# Mutating a minibinder against a Bacteroides lipocalin-like protein

The target was a lipocalin-like domain-containing protein from an unclassified Bacteroides. Its site spanned strands and neighbouring loops, mixing hydrophobic side chains with charged ones.

Target sequence: MKKIFFILFITALISCGKMPINGNLDGRWQLMTIDCHENGEQTYPEYTYYDVSLHLMELKRKTANNETSLFFGLKARFQHIDDSLHIQMIRCTKKSVIPFGMNDTIQHFAVETLTKKKMILNSGYARLSFRKF

Starting minibinder, 76 residues: SEEDEFILLLAAVLEPIRLMAKELGEDPRIPRRRLAKAKNPRELIRLFREYKRRSPRKFRSIYRRYYGREGFYLLQ

Here is the predicted structure of the unmutated complex.
Amino acid sequence: MKKIFFILFITALISCGKMPINGNLDGRWQLMTIDCHENGEQTYPEYTYYDVSLHLMELKRKTANNETSLFFGLKARFQHIDDSLHIQMIRCTKKSVIPFGMNDTIQHFAVETLTKKKMILNSGYARLSFRKF
Amino acid sequence: SEEDEFILLLAAVLEPIRLMAKELGEDPRIPRRRLAKAKNPRELIRLFREYKRRSPRKFRSIYRRYYGREGFYLLQ
Repeated sequence: MKKIFFILFITALISCGKMPINGNLDGRWQLMTIDCHENGEQTYPEYTYYDVSLHLMELKRKTANNETSLFFGLKARFQHIDDSLHIQMIRCTKKSVIPFGMNDTIQHFAVETLTKKKMILNSGYARLSFRKF
Repeated sequence: SEEDEFILLLAAVLEPIRLMAKELGEDPRIPRRRLAKAKNPRELIRLFREYKRRSPRKFRSIYRRYYGREGFYLLQ
């Protein structure tokens, strides 16, 4: 009991002095809409996620009859700096990221909204809306 | 690049360590904090080996089930 309480108290002190790693960005974000700037088209991806944990981002998508696609996402490095999110994909093609609302293996987003439950990212290519899963 | 290799290794060990901690009845925040502090591949490998040593059979079973043959590299 006291050791569990002490651990929780220490965690709270760390949170008060510093934001947790990734802050609100941490977790699984379901991609709800892609608004492509070039042609003005809006699409509604299904079972498509940006997972953020520690220093790792994974782009995961369930395709029809492919259950394993949710275990093996596209891996990326990322930097969240002020109101910007920069994503660098690791060993994947530009074509592979199109379903995720990206058009390049390096994508730069303005973070228009980032709360505990909602995220909106805007690049020169597309504006993406997410909900926390 | 070295950053890429670190991230790929992190992706390979993160969930197996989390699952192993759960099987051991350990607070999952403990390994998460240690993973967050790791700054290079050597530290990730050390943490992976520490969890493997606690129950090598159980760890291998979890890793094989979760990653299949792709996880084999980290068992060596």

Initially, binder helix 1 lay against target L54, H55, L56, K75, R77, I90 and R91, while helix 2 met target D26, S53 and L54. All structures and binding changes were computed predictions, not laboratory measurements.

## F6Q, A11E and R32E

In helix 1, F6 had no stable target contact and A11 rested against target L56 and K75. R32, in helix 2, formed a salt bridge with target D26, hydrogen-bonded to S53 and touched L54. Predicted binding by this candidate trailed far behind that of the starting design.

No reliable pose emerged. Glutamate may have been too large and charged for alanine's place, or been repelled by target D26, but the mutations were not separated.

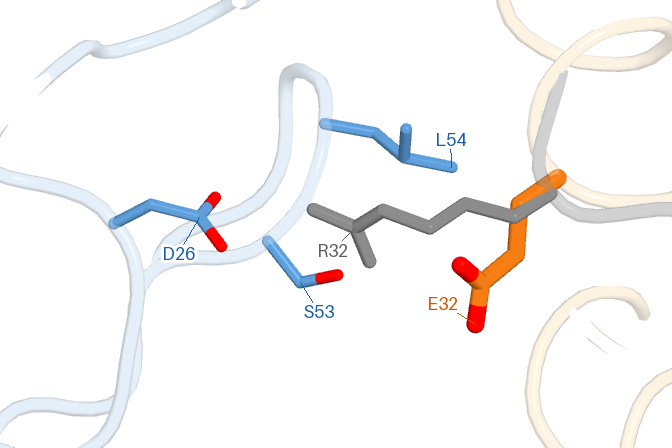
R32E overlaid on the earlier pose near target D26, S53 and L54, with the old side chain gray, the new one orange and target residues blue. Each close-up shows one of several predicted models, with close polar atoms joined by dashes; the discussion ignores those that don't recur across predictions.

## R69Q

Binder loop residue R69 had no regular partner on the target. With R69Q included, the binder was expected to track the starting design closely.

The pose shifted, but glutamine found no partner either, and the mutation was not kept.

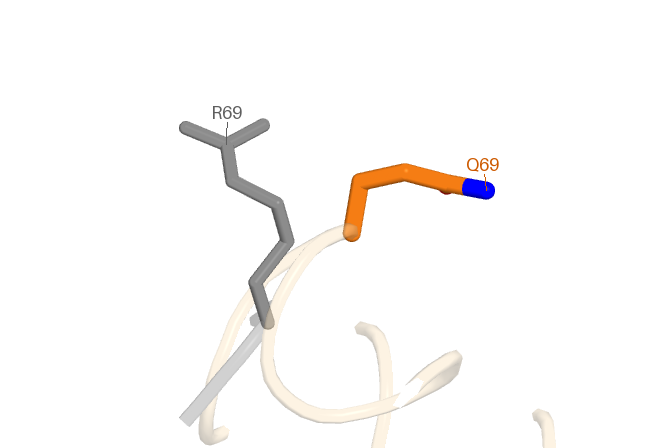
R69Q, with the old binder overlaid on the new pose and no target residue close enough to draw.

## D4W, E5Y and R29P

In helix 1, D4 formed a salt bridge with target R77 and touched I90, while E5 paired with target R91. R29, in helix 2, made no lasting contact. The binder bearing these mutations was predicted to stick far worse than the starting design.

It could not be placed confidently. Removing two acids facing arginines was a plausible cause, as was putting proline in a helix.

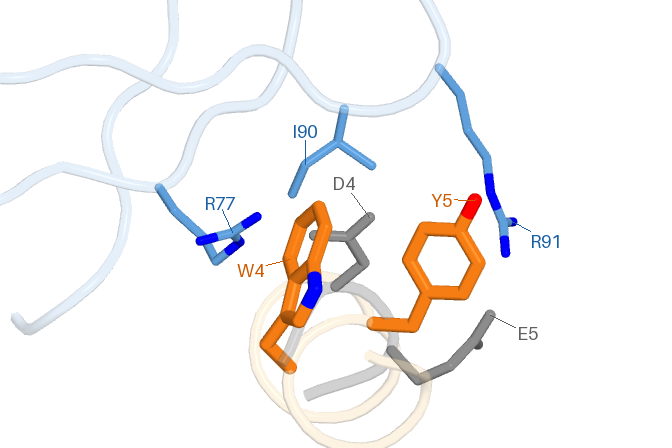
E5Y and D4W overlaid on the earlier pose, with target R77, I90 and R91.

## F6I and Y66R

F6 in helix 1 lacked a consistent partner, whereas loop residue Y66 leaned on target F71. Computed binding by this candidate fell far short of the starting design's.

Its pose was uncertain. Trading an aromatic ring for a charge beside phenylalanine may have hurt, although F6I could have contributed.

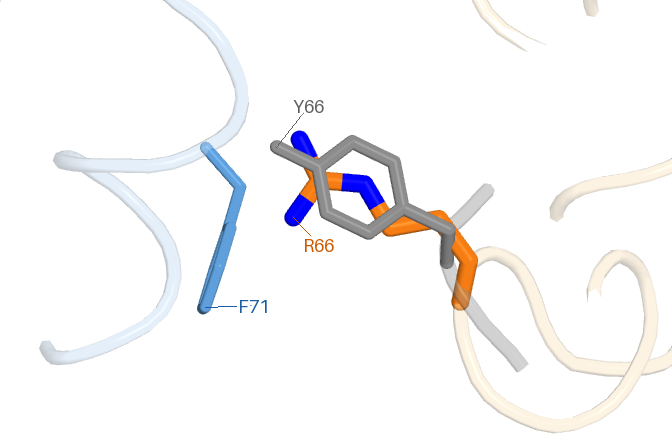
Y66R overlaid on the earlier pose beside target F71.

## R33W and Y67P

R33 in helix 2 had no stable contact, and loop residue Y67 only grazed target F72. With both mutations included, the binder was expected to outbind the starting design, and it became the best design so far.

The pose shifted, yet neither new residue engaged the target consistently, so their contacts did not explain the gain.

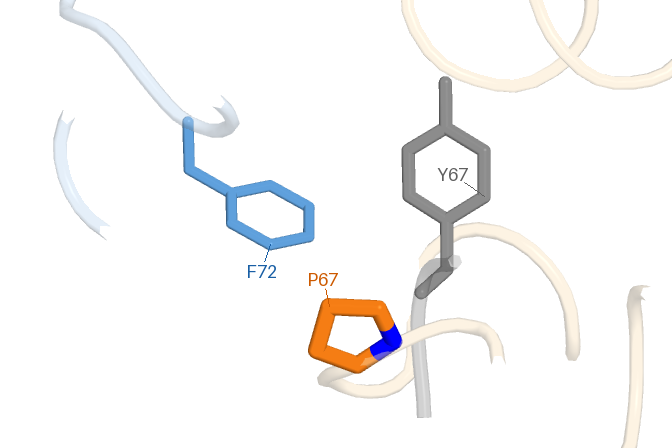
Y67P beside target F72.

## R32V

R32 in helix 2 had contacted target D26, S53 and L54. The binder bearing R32V was predicted to stick better than the best design so far, and the mutation was carried forward.

In a shifted pose, valine nestled against target M19, P20 and L54. Binder D27 and R29 reached target I14, and R29 also met M19. A compact hydrophobic residue apparently suited this patch well enough to outweigh a lost salt bridge and hydrogen bond.

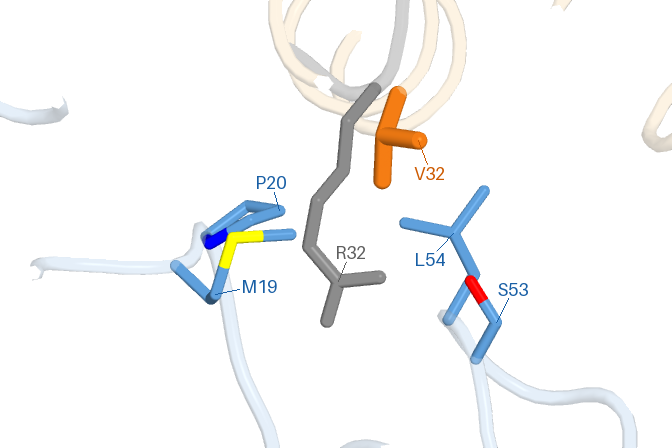
R32V, with the old binder overlaid on the new pose, near target M19, P20, S53 and L54.

## F6Y and R69Q

Neither F6 in helix 1 nor loop residue R69 had a lasting target contact. Modelled binding by this candidate surpassed that of the best design so far, and both mutations were kept.

Y6 remained unengaged, but Q69 lay against target F71 and F72. Binder I30 gained target I14, while P67 lost a contact it had acquired with target F72. Neutral glutamine may have fitted the aromatic pair better in this pose. However, R69Q alone had made little difference earlier, so F6Y or the intervening mutations probably mattered.

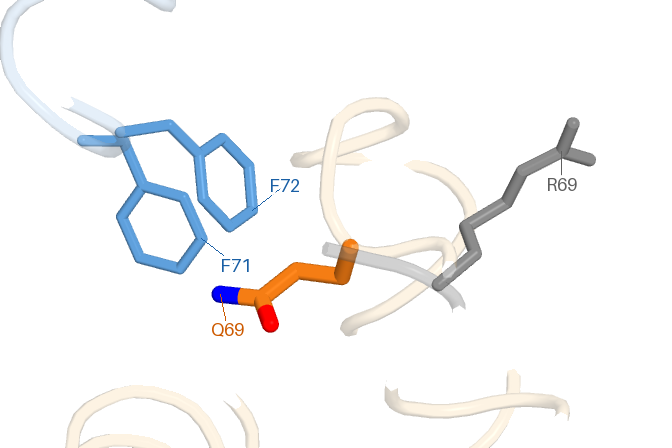
R69Q beside target F71 and F72.

## W33R, I62V and G68K

By now, W33 in helix 2 lay across target I10, L13, I14, K18, M19 and P20. I62 in helix 4 had no regular partner, and loop residue G68 brushed target F72. With these mutations, the binder was expected to underperform the best design so far.

R33 only skimmed target S15, C16 and G17, and V62 and K68 made no stable contacts. The pose shifted: binder E70 gained a salt bridge with target R91, but R29 lost target I14 and M19, and I30 lost I14. Removing tryptophan's broad hydrophobic face was a likely cost.

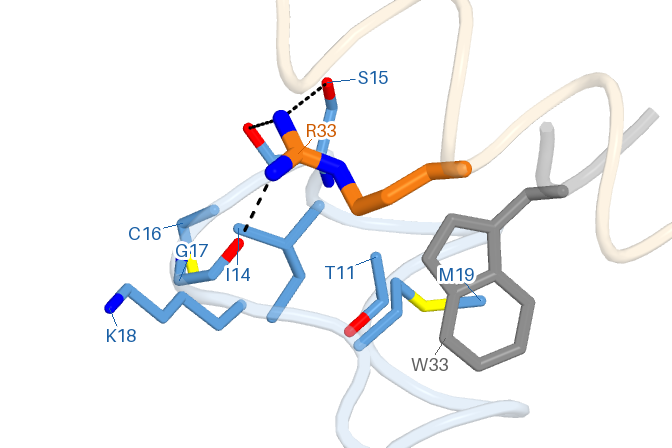
W33R with target residues including I14, S15, C16, G17, K18 and M19.

## E5R, L35F and G68A

E5 in helix 1 paired with target R91, L35 in helix 2 touched target L54, and loop residue G68 grazed target F72. This candidate was predicted to stick far worse than the best design so far.

R5 and A68 had no consistent partners, and F35 scarcely reached L54. Binder L8 lost target K75 and R91, and R29 lost target I14. Charge reversal opposite R91 may have loosened helix 1, and phenylalanine may have fitted poorly.

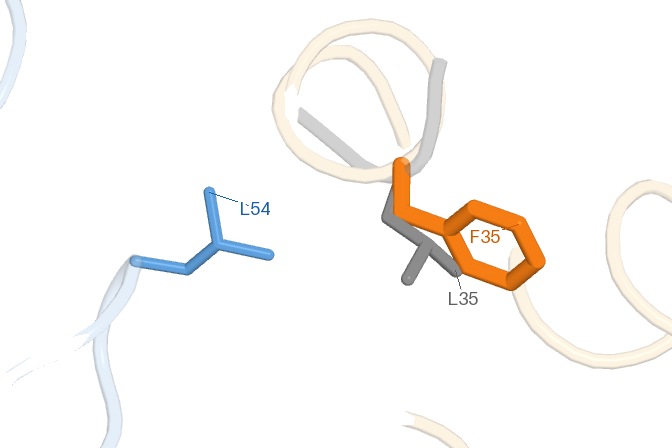
L35F beside target L54.

## W33R and L35M

In helix 2, W33 covered the target's largely hydrophobic stretch from I10 to P20, and L35 met target L54. Predicted binding by this candidate trailed that of the best design so far.

M35 retained L54, but R33 merely brushed target G17 and K18. Binder L10 lost target L54 and L56, and R29 lost target I14. This second setback involving W33R suggested that tryptophan mattered, though the mutation was not tested alone.

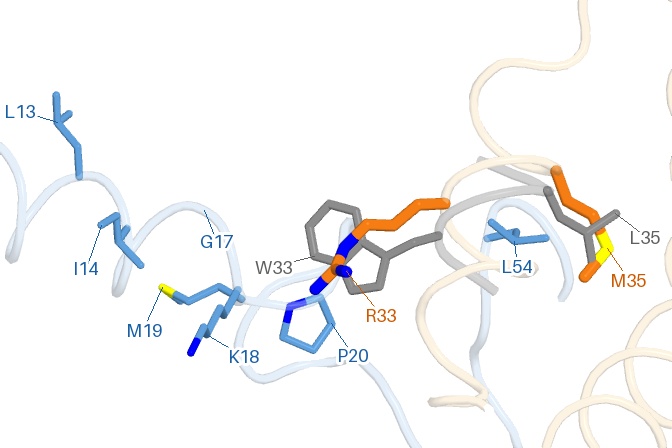
W33R and L35M with target L13, I14, G17, K18, M19, P20 and L54.

## L10M and D27I

L10 in helix 1 sat against target L54 and L56, and loop residue D27 lightly touched target I14. With both mutations, the binder was expected to fall far below the best design so far.

No dependable pose was found. Flexible methionine may have fitted the leucines less well, or isoleucine may have disturbed the binder's loop.

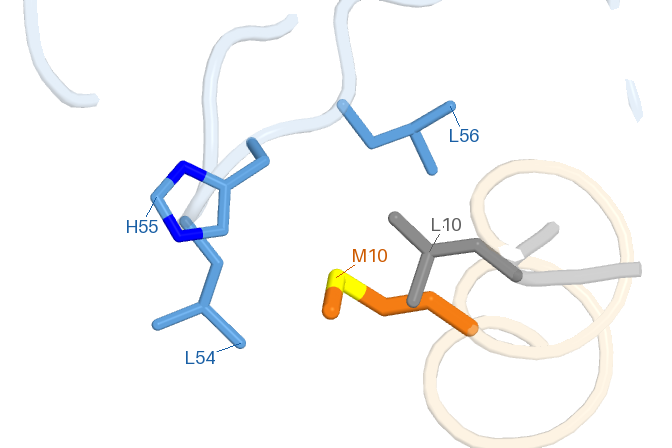
L10M with target L54, H55 and L56.

## V13A

V13 in helix 1 had no persistent target contact. The binder bearing V13A was predicted to stick far worse than the best design so far.

Alanine had none either, and binder I30 lost target I14. That small change did not readily explain so large a drop.

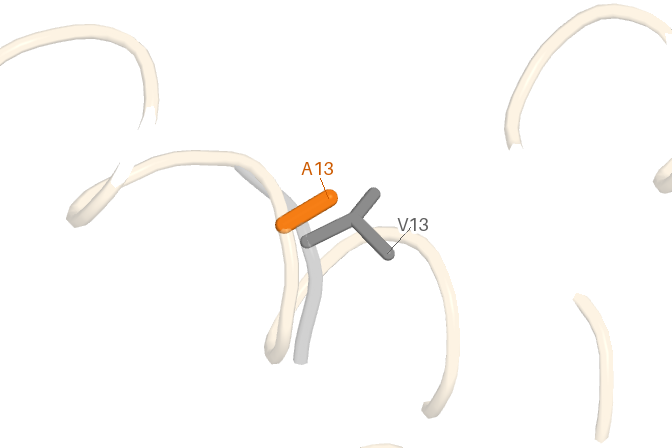
V13A, with no target residue close enough to draw.

## V13A, L35M and G68K

V13 in helix 1 lacked a target partner, L35 in helix 2 touched target L54, and loop residue G68 skimmed target F72. Computed binding by this candidate surpassed that of the best design so far, and all three mutations were carried forward.

M35 held L54, while A13 and K68 made no stable contacts. Binder E15 gained a salt bridge with target K60, despite approaching the like-charged D51. Binder P16 met target F71, and V32 lost target P20. Each mutation had appeared in a losing candidate, so the benefit probably depended on the combination, perhaps through a subtle resettling of helix 1.

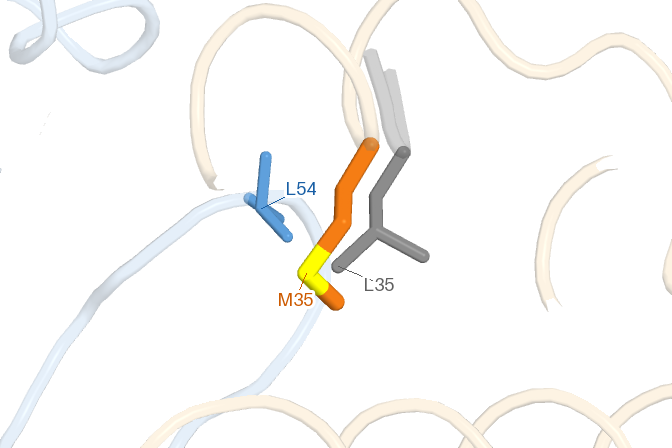
L35M beside target L54.

## L8Y and M35Y

L8 in helix 1 fitted among target K75, I90 and R91, and M35 in helix 2 rested on target L54. With both tyrosines included, the binder was expected to underperform the best design so far by a wide margin.

Its placement was unreliable. One or both positions may have lacked room for a rigid ring with a polar tip.

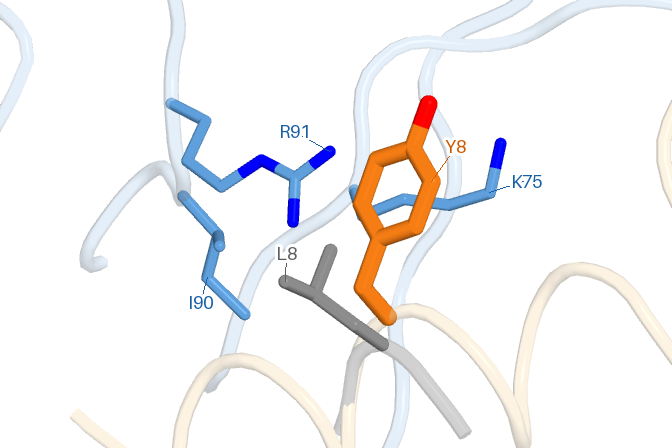
L8Y with target K75, I90 and R91.

## F72Y

The binder's loop residue F72 lay against the target's own F72. The binder bearing F72Y was predicted to stick less well than the best design so far.

Tyrosine lost that contact, although binder Y66 gained target T68. The added hydroxyl probably suited this nonpolar pairing poorly.

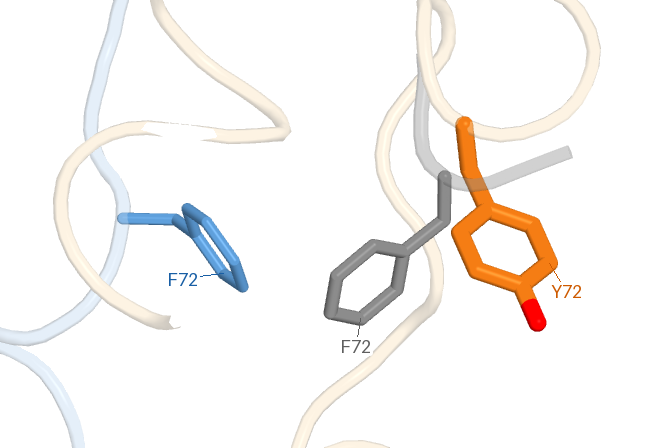
Binder mutation F72Y beside target F72.

## A13P

A13 sat within helix 1 without a regular target contact. Modelled binding by the A13P candidate lagged far behind that of the best design so far.

No trustworthy pose emerged. Proline lacks the backbone hydrogen needed for helical hydrogen bonding and likely distorted the main interface helix.

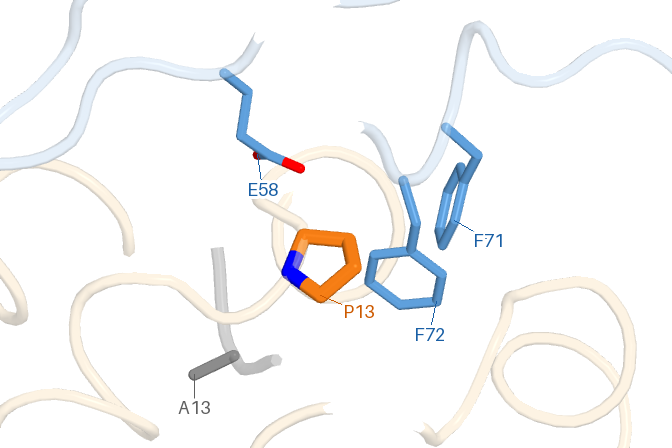
A13P overlaid on the earlier pose near target E58, F71 and F72.

## L10W

L10 in helix 1 now only grazed target L54, H55 and L56. With L10W included, the binder was expected to perform far worse than the best design so far.

Tryptophan pressed against L54 and L56, and binder A36 reached L54. However, binder I7, V32 and M35 lost target H55, M19 and L54, respectively. The large ring seemingly made its own contacts by displacing its neighbours.

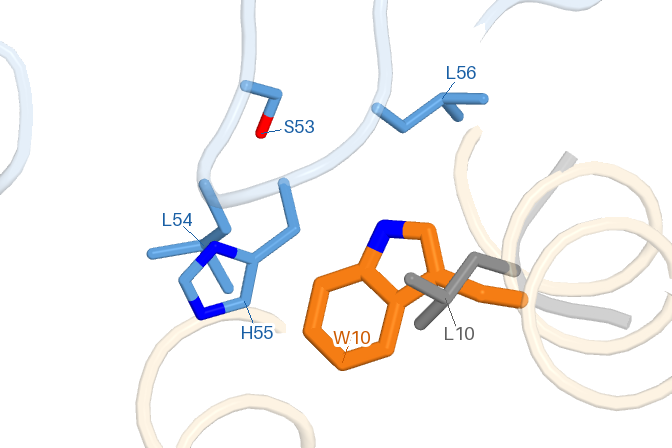
L10W with target S53, L54, H55 and L56.

## The final design and what the predictions favored

The best design overall came from the V13A, L35M and G68K candidate, which also carried F6Y, R32V, R33W, Y67P and R69Q. It was predicted to bind far better than the start, with a confidently modelled interface.

Final sequence: SEEDEYILLLAAALEPIRLMAKELGEDPRIPVWRMAKAKNPRELIRLFREYKRRSPRKFRSIYRRYPKQEGFYLLQ

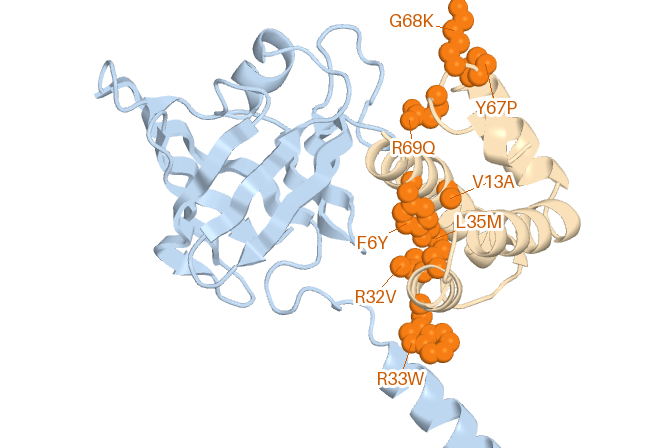
The final complex, with the target pale blue, the binder pale orange and side chains that differ from the start as orange spheres.

Along helix 1, the predictions favored acids facing the target's basic residues: binder E3 and D4 at R77, E5 at R91 (joined by loop residue E70), and E15 at K60. Aliphatic binder residues I7, L8 and A11 covered the surface around target H55, L56, K75 and I90.

On helix 2, they favored hydrophobic side chains: compact V32 against target M19 and L54, broad W33 against target L13 and M19, and methionine or leucine at position 35 against target L54. Target F71 and F72 were mostly met by uncharged binder residues, namely P16, L19, I62, Y66, Q69 and F72.

Single mutations argued against tryptophan at binder position 10, proline at 13 and tyrosine at 72. Combined mutations argued more tentatively against removing the acids at 4 and 5, placing charges at 11, 33 or 66, and putting aromatic rings at 8 or 35. Context also mattered: alanine at 13 was predicted to be very costly alone, yet was favored together with M35 and K68.